# Mutating a minibinder against glutaredoxin

The target is glutaredoxin from Mycoplasmatota.

Target sequence: MSKLYMLTKPNCPNCSKLKLYLKTALHDQYKDDITIIDKEENYDLFFKMVKQHMVLALPVLIKDDDVLIDVSPQKVKAFLEKYTKKANE

Starting binder: DEDESEEEAMARLRRLQNDALEFFEDLIDMGDVKIVKKFIKFAERKYLPRIKSERVRRIFRRFIRKLWRRYRRFAERIEEEEEEEEEEED

Here is the predicted structure of the unmutated complex.
């Protein structure tokens, strides 16, 4: 079973905004569906993903070959609904 | 007011420039010439069409040219190092 990844780094305002959106507006319902790969916490895996998926900016959501770079709230919600089993819907 | 302001477009470009430069230098340190080239091509193809302001697009193109110049120096250095290693080891 493939995982859904979020790539982040320290000192990243847009990463913080996405995390806040996931926690507040989406009520943490995807907390267990998202595996966070932080540049400083897991450098080797982070850059393996960056090279594999051609990541140029953070944050990014990744599922298999599908890469969401434009992480607007609407697109993030649609992406998560597409690739996760919704517990409450 | 559906158009993104020039200030908003510039803020997004600065985020892209900062992150891409950081990753670019890390990839250069890893020595992977092919992936560095692919990164520049992808950045140009993915992000340039999304920028509506012509002034911001020109700034982005200038950034892309900077990446290409850095890539060229990197690729030339790697090619020279490979030639030197072959001569010394063989």
């Amino acid at each position: 079973m493939s995982k859904l990844y979020m790539l982040t780094k320290p000192n990243c305002p847009n990463c913080s905004k996405l995390k806040l959106y996931l926690k507040t507006a989406l009520h943490d319902q995807y907390k267990d569906d998202i595996t966070i790969i932080d540049k400083e916490e897991n450098y080797d895996l982070f850059f393996k993903m960056v090279k594999q998926h051609m990541v140029l900016a953070l944050p990014v959501l990744i599922k298999d070959d599908d890469v969401l770079i434009d992480v607007s709230p609407q697109k993030v919600k649609a992406f998560l609904e597409k690739y996760t089993k919704k517990a409450n819907e | 007011d559906e158009d993104e302001s020039e200030e908003e477009a510039m803020a997004r470009l600065r985020r892209l420039q900062n992150d891409a430069l950081e990753f670019f230098e890390d990839l250069i340190d890893m020595g992977d010439v092919k992936i560095v080239k692919k990164f520049i091509k992808f950045a140009e193809r993915k992000y340039l069409p999304r920028i509506k302001s012509e002034r911001v697009r020109r700034i982005f193109r200038r950034f892309i040219r900077k990446l290409w110049r850095r890539y060229r120096r990197f690729a030339e250095r790697i090619e020279e190092e490979e030639e030197e290693e072959e001569e010394e080891e063989d």

Every structure and effect here comes from comparing computed models, not from measurement.

## Design 1

Are glutamate in place of binder Leu27 and methionine in place of Arg50 tolerated without loss of affinity?

Prediction: No, affinity falls sharply. Leu27 rests against target Lys51 and Arg50 forms a salt bridge with target Asp70. Losing either could matter, but the mutant cannot be placed reliably. The starting binder remains the parent sequence, the best so far and the base for further mutations.

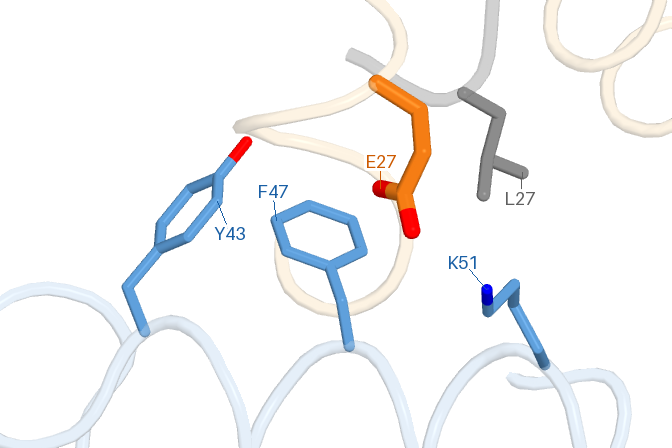
Glutamate (orange) in place of Leu27 (gray), overlaid on the parent's pose, with target Tyr43, Phe47 and Lys51 (blue). Only one of the repeated predictions is pictured each time, with dashes for its possible hydrogen bonds; some don't hold up in repeat predictions, and the text doesn't count them.

## Design 2

Could tyrosine in place of Phe23 and phenylalanine in place of Tyr47 weaken the interaction?

Prediction: Yes, they likely weaken it, so the parent stays. Tyr23 keeps the hydrophobic contacts and adds target Val50, but its hydroxyl may suit this oily patch poorly. Binder position 47 loses target Ile69, and binder Ala20 loses its backbone hydrogen bond to target Leu56.

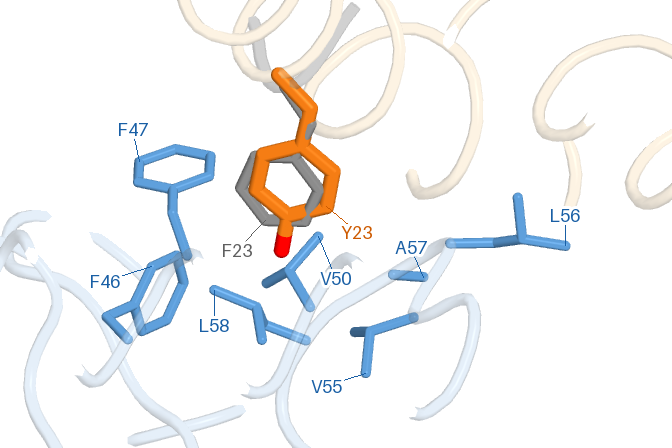
Tyrosine in place of Phe23, among target Phe46, Phe47, Val50 and Leu56.

## Design 3

With histidine in place of Arg15 and methionine in place of Phe23, does binding go down?

Prediction: No, it goes up, and this becomes the parent sequence. Arg15 reaches target Asn14, Ala57 and Leu58, whereas His15 only grazes Asn14. Flexible Met23 trades target Phe47 and Leu58 for Val50. These contacts do not explain the gain.

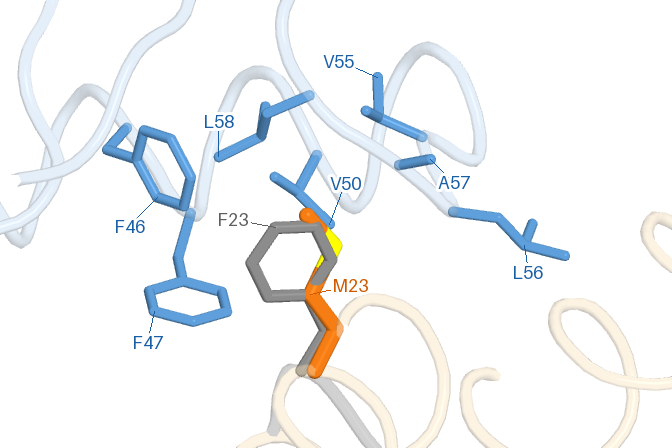
Methionine in place of Phe23, among target Phe46, Val50, Val55 and Leu56.

## Design 4

Are leucine in place of Met23 and glutamine in place of Met30 tolerated?

Prediction: Yes, and affinity even improves, so both are carried forward. Leu23 sits against target Phe46, Phe47 and Leu56. Where Met30 leans on target Tyr43 and Phe47, the Gln30 amide hydrogen-bonds to Tyr43 and Lys51. Better hydrophobic fit, polar pairing or both may help.

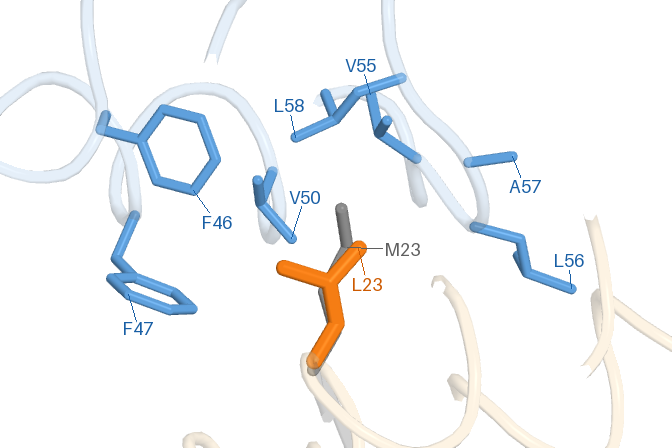
Leucine in place of Met23, beside target Phe46, Phe47 and Leu56.

## Design 5

Could valine in place of Ile28 and asparagine in place of Ser53 weaken the interaction?

Prediction: Unlikely; they should strengthen it, and both join the parent sequence. Neither position 28, in the first helix, nor 53, in a loop, touches the target consistently before or after. Binder Leu16 gains target Ala57 while other contacts disappear, so the benefit may be indirect.

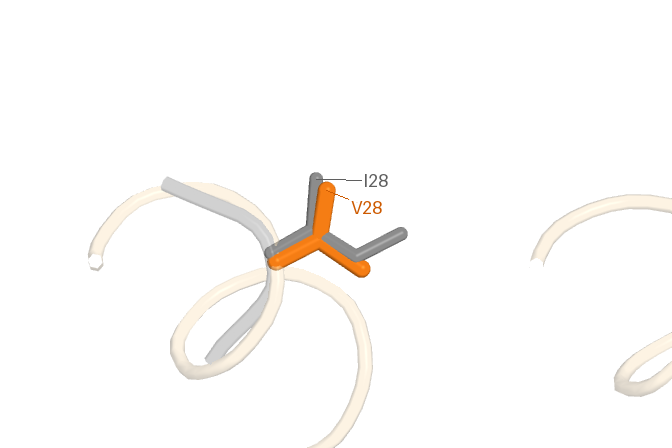
Valine in place of Ile28, with no target residue close enough to draw.

## Design 6

With methionine in place of both Lys38 and Phe39, does binding drop?

Prediction: Yes, steeply, and neither is kept. Position 38 still touches target Met54, but position 39 shifts from target Leu56 to Met54. Binder Phe42 and Ala43 also lose Leu56, suggesting that the aromatic ring helps seat the second helix.

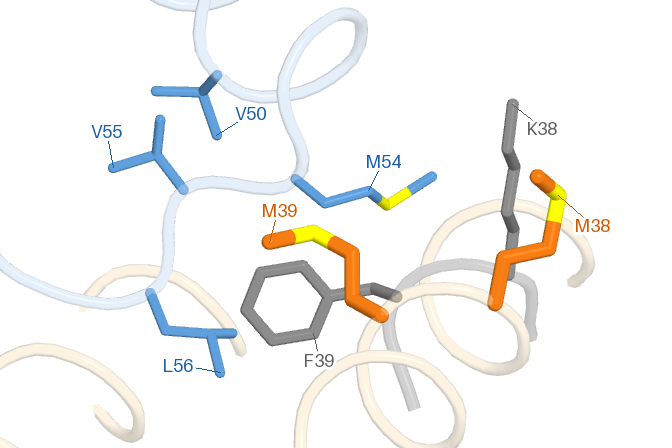
Methionines in place of Lys38 and Phe39, near target Met54 and Leu56.

## Design 7

Are methionine in place of Leu16 and aspartate in place of Ala20 tolerated?

Prediction: No, much affinity is lost, and the parent stands. Met16 only brushes target Leu56 and Ala57, where leucine packs. Asp20 touches Leu56 but loses the backbone hydrogen bond, and its charge probably sits badly against that hydrophobic residue.

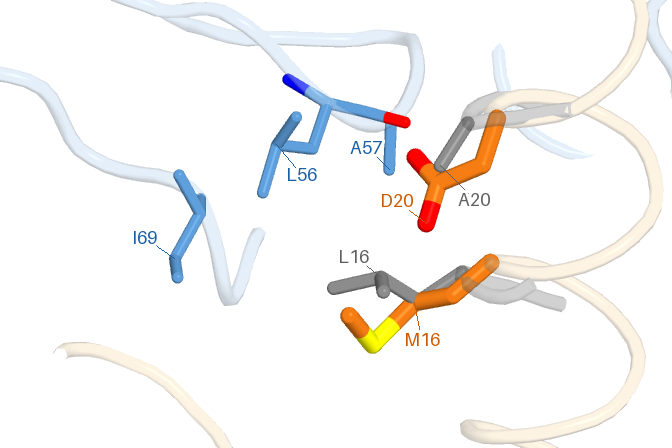
Methionine in place of Leu16 and aspartate in place of Ala20, near target Leu56 and Ala57.

## Design 8

Could serine in place of Asp19 and lysine in place of Ala20 weaken the interaction?

Prediction: Yes, likely by a lot, so both are dropped. Ser19 keeps the hydrogen bond to the target's Leu58 backbone but loses the salt bridge to its Lys9. Lys20 retains the backbone bond to target Leu56. The more positive helix may suit this lysine-bearing surface poorly.

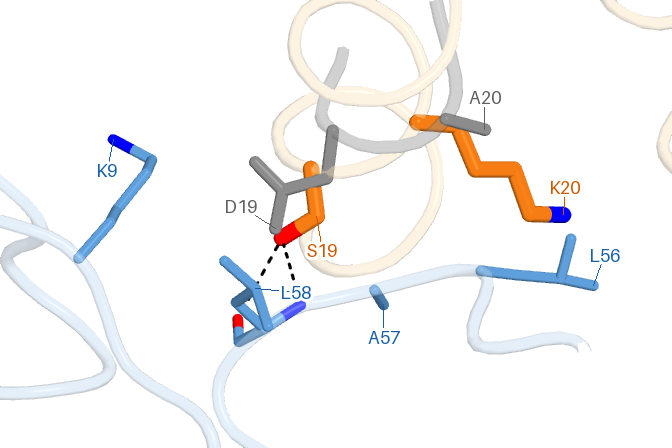
Serine in place of Asp19 and lysine in place of Ala20, near target Lys9, Leu56 and Leu58.

## Design 9

With serine in place of Ala20 and arginine in place of Lys41, does binding go down?

Prediction: No, it stays about level, and the parent is retained. Serine, apparently small enough to fit, keeps the backbone bond to target Leu56 and adds another hydrogen bond there. Position 41 has no stable target contact either way.

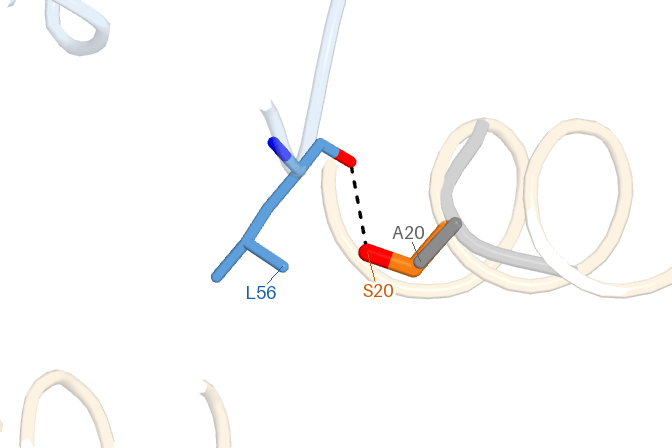
Serine in place of Ala20, beside target Leu56.

## Design 10

Are serine in place of Ala20 and methionine in place of Phe39 tolerated?

Prediction: No, affinity is lost, and neither is adopted. Ser20 bonds as before and Met39 touches target Met54 and Leu56, but binder Phe42 and Ala43 again lose Leu56. Since serine appears harmless in Design 9, methionine is the likelier cause.

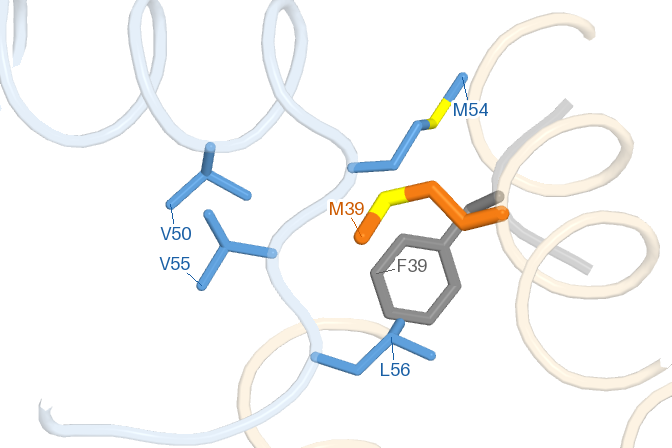
Methionine in place of Phe39, near target Met54 and Leu56.

## Design 11

Could arginine in place of His15 and leucine in place of Ala20 weaken the interaction?

Prediction: Yes, probably severely, so the parent stays. In the current parent, His15 hydrogen-bonds to target Asn14 and the Leu58 backbone; Arg15 makes no lasting contact. Leu20 loses the backbone bond to target Leu56, and binder Asp19 loses its polar links. Leucine's bulk may push the helix away.

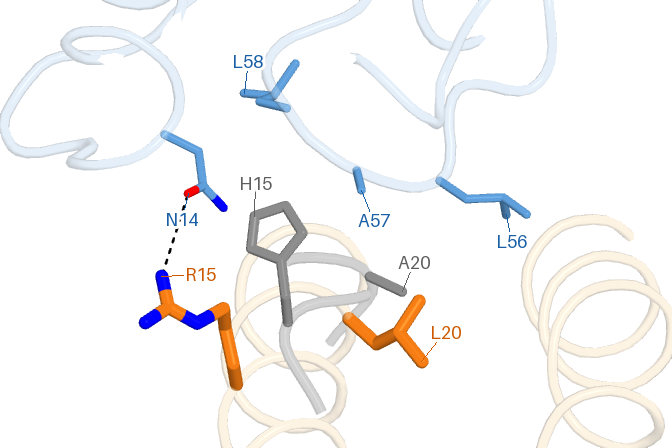
Arginine in place of His15 and leucine in place of Ala20, near target Asn14 and Leu56.

## Design 12

With lysine in place of Arg12 and methionine in place of Phe39, does binding decline?

Prediction: Yes, it declines, and both are discarded. Position 12 gives up only a faint contact with target Asp70. With Met39, binder Phe42 and Ala43 once more lose target Leu56, which points to the missing ring.

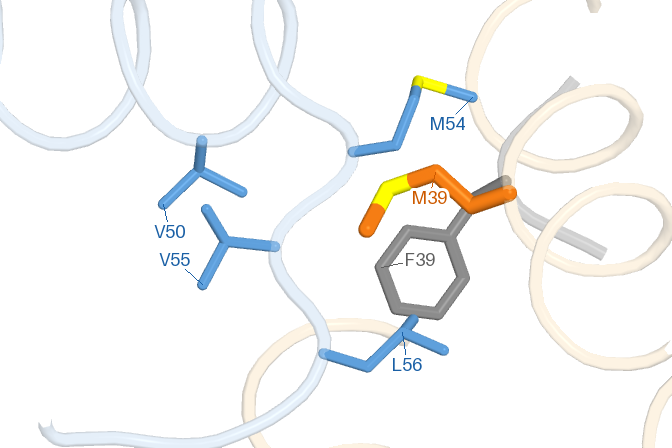
Methionine in place of Phe39, with target Val50, Met54, Val55 and Leu56.

## Design 13

Are methionine in place of Lys38 and arginine in place of Lys41 tolerated?

Prediction: Yes, with affinity roughly unchanged, so the parent remains. Met38 lies against target Met54 as lysine does, suggesting that this contact needs no charge. Arg41 stays off the interface.

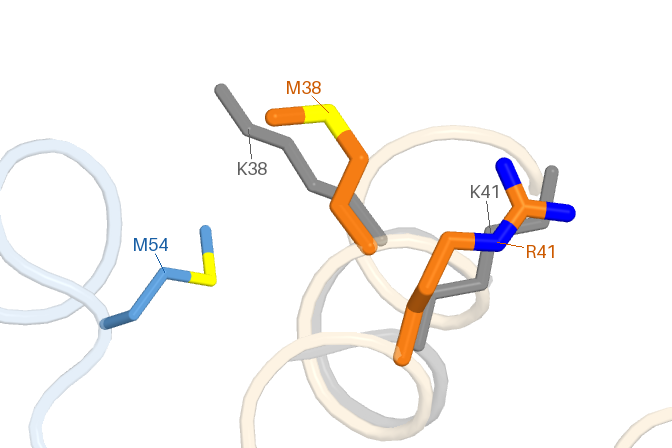
Methionine in place of Lys38 and arginine in place of Lys41, with target Met54.

## Design 14

Could alanine in place of Glu22 and phenylalanine in place of Leu27 weaken the interaction?

Prediction: Yes, it should weaken greatly, and neither is kept. Ala22 forfeits salt bridges to target Lys9 and Lys39. The larger Phe27 adds target Val50, while binder Leu23 loses target Phe46. Lost charge pairing and crowding are both plausible causes.

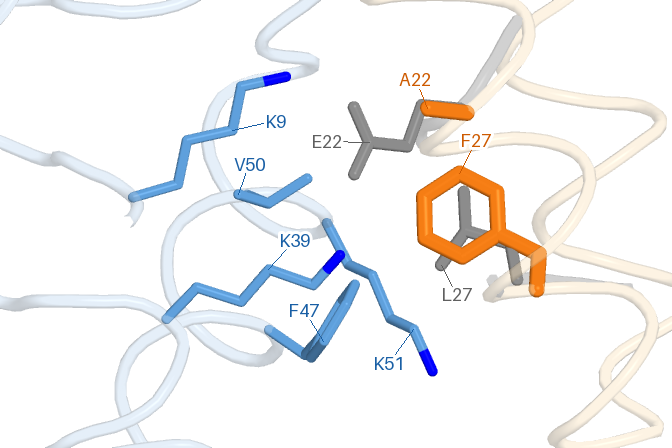
Alanine in place of Glu22 and phenylalanine in place of Leu27, near target Lys9, Lys39 and Val50.

## Design 15

With arginine in place of Gln30 and threonine in place of Phe39, does binding fall?

Prediction: Yes, heavily, so the parent stands. No dependable model of the complex emerges. Arginine might repel target Lys51, a hydrogen-bond partner of Gln30, and threonine may be too short to reach target Leu56.

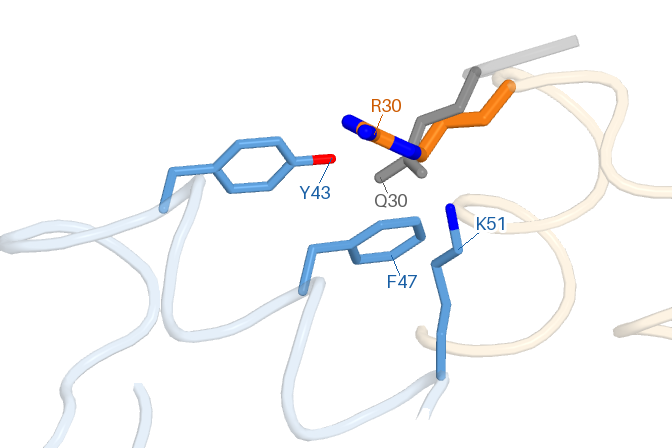
Arginine in place of Gln30, with target Tyr43, Phe47 and Lys51.

## Design 16

Are glycine in place of Asp19 and lysine in place of Leu27 tolerated?

Prediction: No, the loss of affinity is large, and both are dropped. The binder's placement is uncertain. Glycine cannot form the salt bridge to target Lys9 and may loosen the helix, while lysine would replace hydrophobic packing with a like charge near target Lys51.

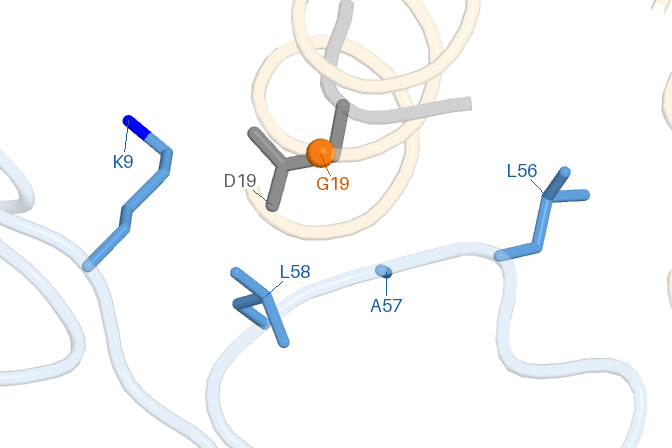
Glycine in place of Asp19, with target Lys9, Ala57 and Leu58.

## Design 17

Could glutamate in place of Asp1 and arginine in place of Leu16 weaken the interaction?

Prediction: Yes, they likely do, leaving the parent unchanged. Glu1 lacks aspartate's salt bridge to target Lys75. Arg16 keeps target Ala57 but loses Leu56, which probably prefers a nonpolar neighbor.

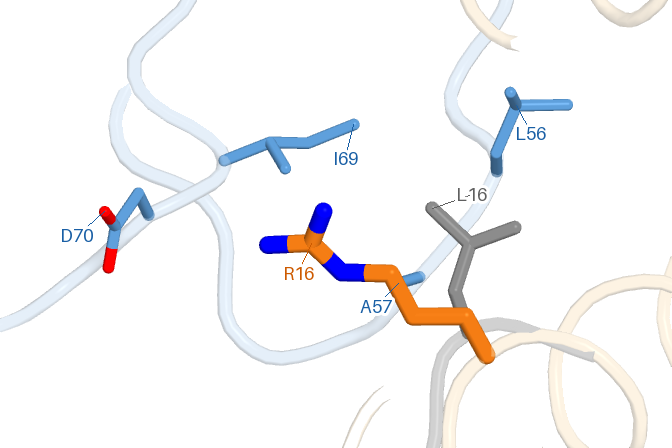
Arginine in place of Leu16, near target Leu56 and Ala57.

## Design 18

With histidine in place of Phe39 and serine in place of Ala43, does binding go down?

Prediction: Yes, by a wide margin, so neither is adopted. Both still touch target Leu56, and His39 even hydrogen-bonds to the target's Val55 backbone, but binder His15 loses its hydrogen bonds. Burying polar groups against Leu56 may cost more than the new contacts return.

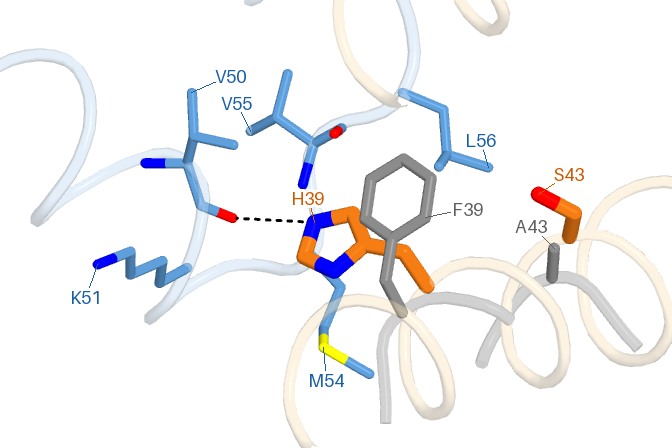
Histidine in place of Phe39 and serine in place of Ala43, near target Met54, Val55 and Leu56.

## What the predictions favor

Design 5 is best overall, with a confidently modelled interface and far better predicted binding than the start. It carries His15, Leu23, Val28, Gln30 and Asn53.

Final binder: DEDESEEEAMARLRHLQNDALELFEDLVDQGDVKIVKKFIKFAERKYLPRIKNERVRRIFRRFIRKLWRRYRRFAERIEEEEEEEEEEED

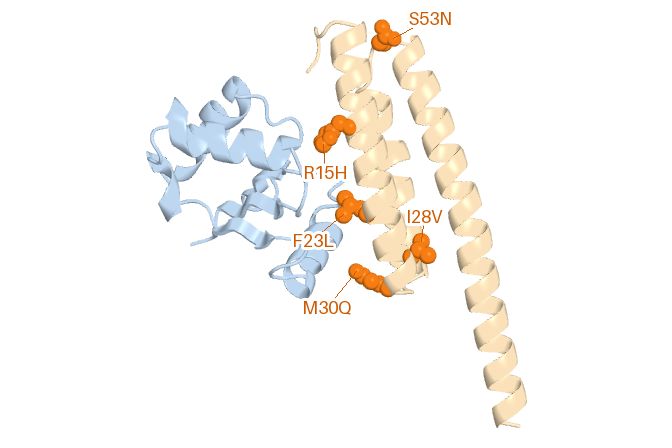
The final complex, with the target pale blue, the binder pale orange and the mutated side chains as orange spheres.

Because mutations come in pairs, preferences at single positions are inferred. The predictions favor a hydrophobic center: binder Leu16, Phe39, Phe42, Ala43 and Tyr47 around target Leu56, and binder Leu23 and Leu27 against target Phe47. Binder position 20 does best small, as alanine or serine, with its backbone bonded to target Leu56.

Around that center, they favor acidic Asp19, Glu22 and Asp26 facing target Lys9 and Lys39, and hydrogen-bonding side chains at 15 and 30 for target Asn14, Tyr43 and Lys51. Binder positions 38 and 41 accept the replacements tried.

They disfavor bulk or charge at binder position 20, charge at 16 or 27, removing the acids at 19 or 22, and exchanging Phe39 for a flexible or polar residue, even one that adds contacts.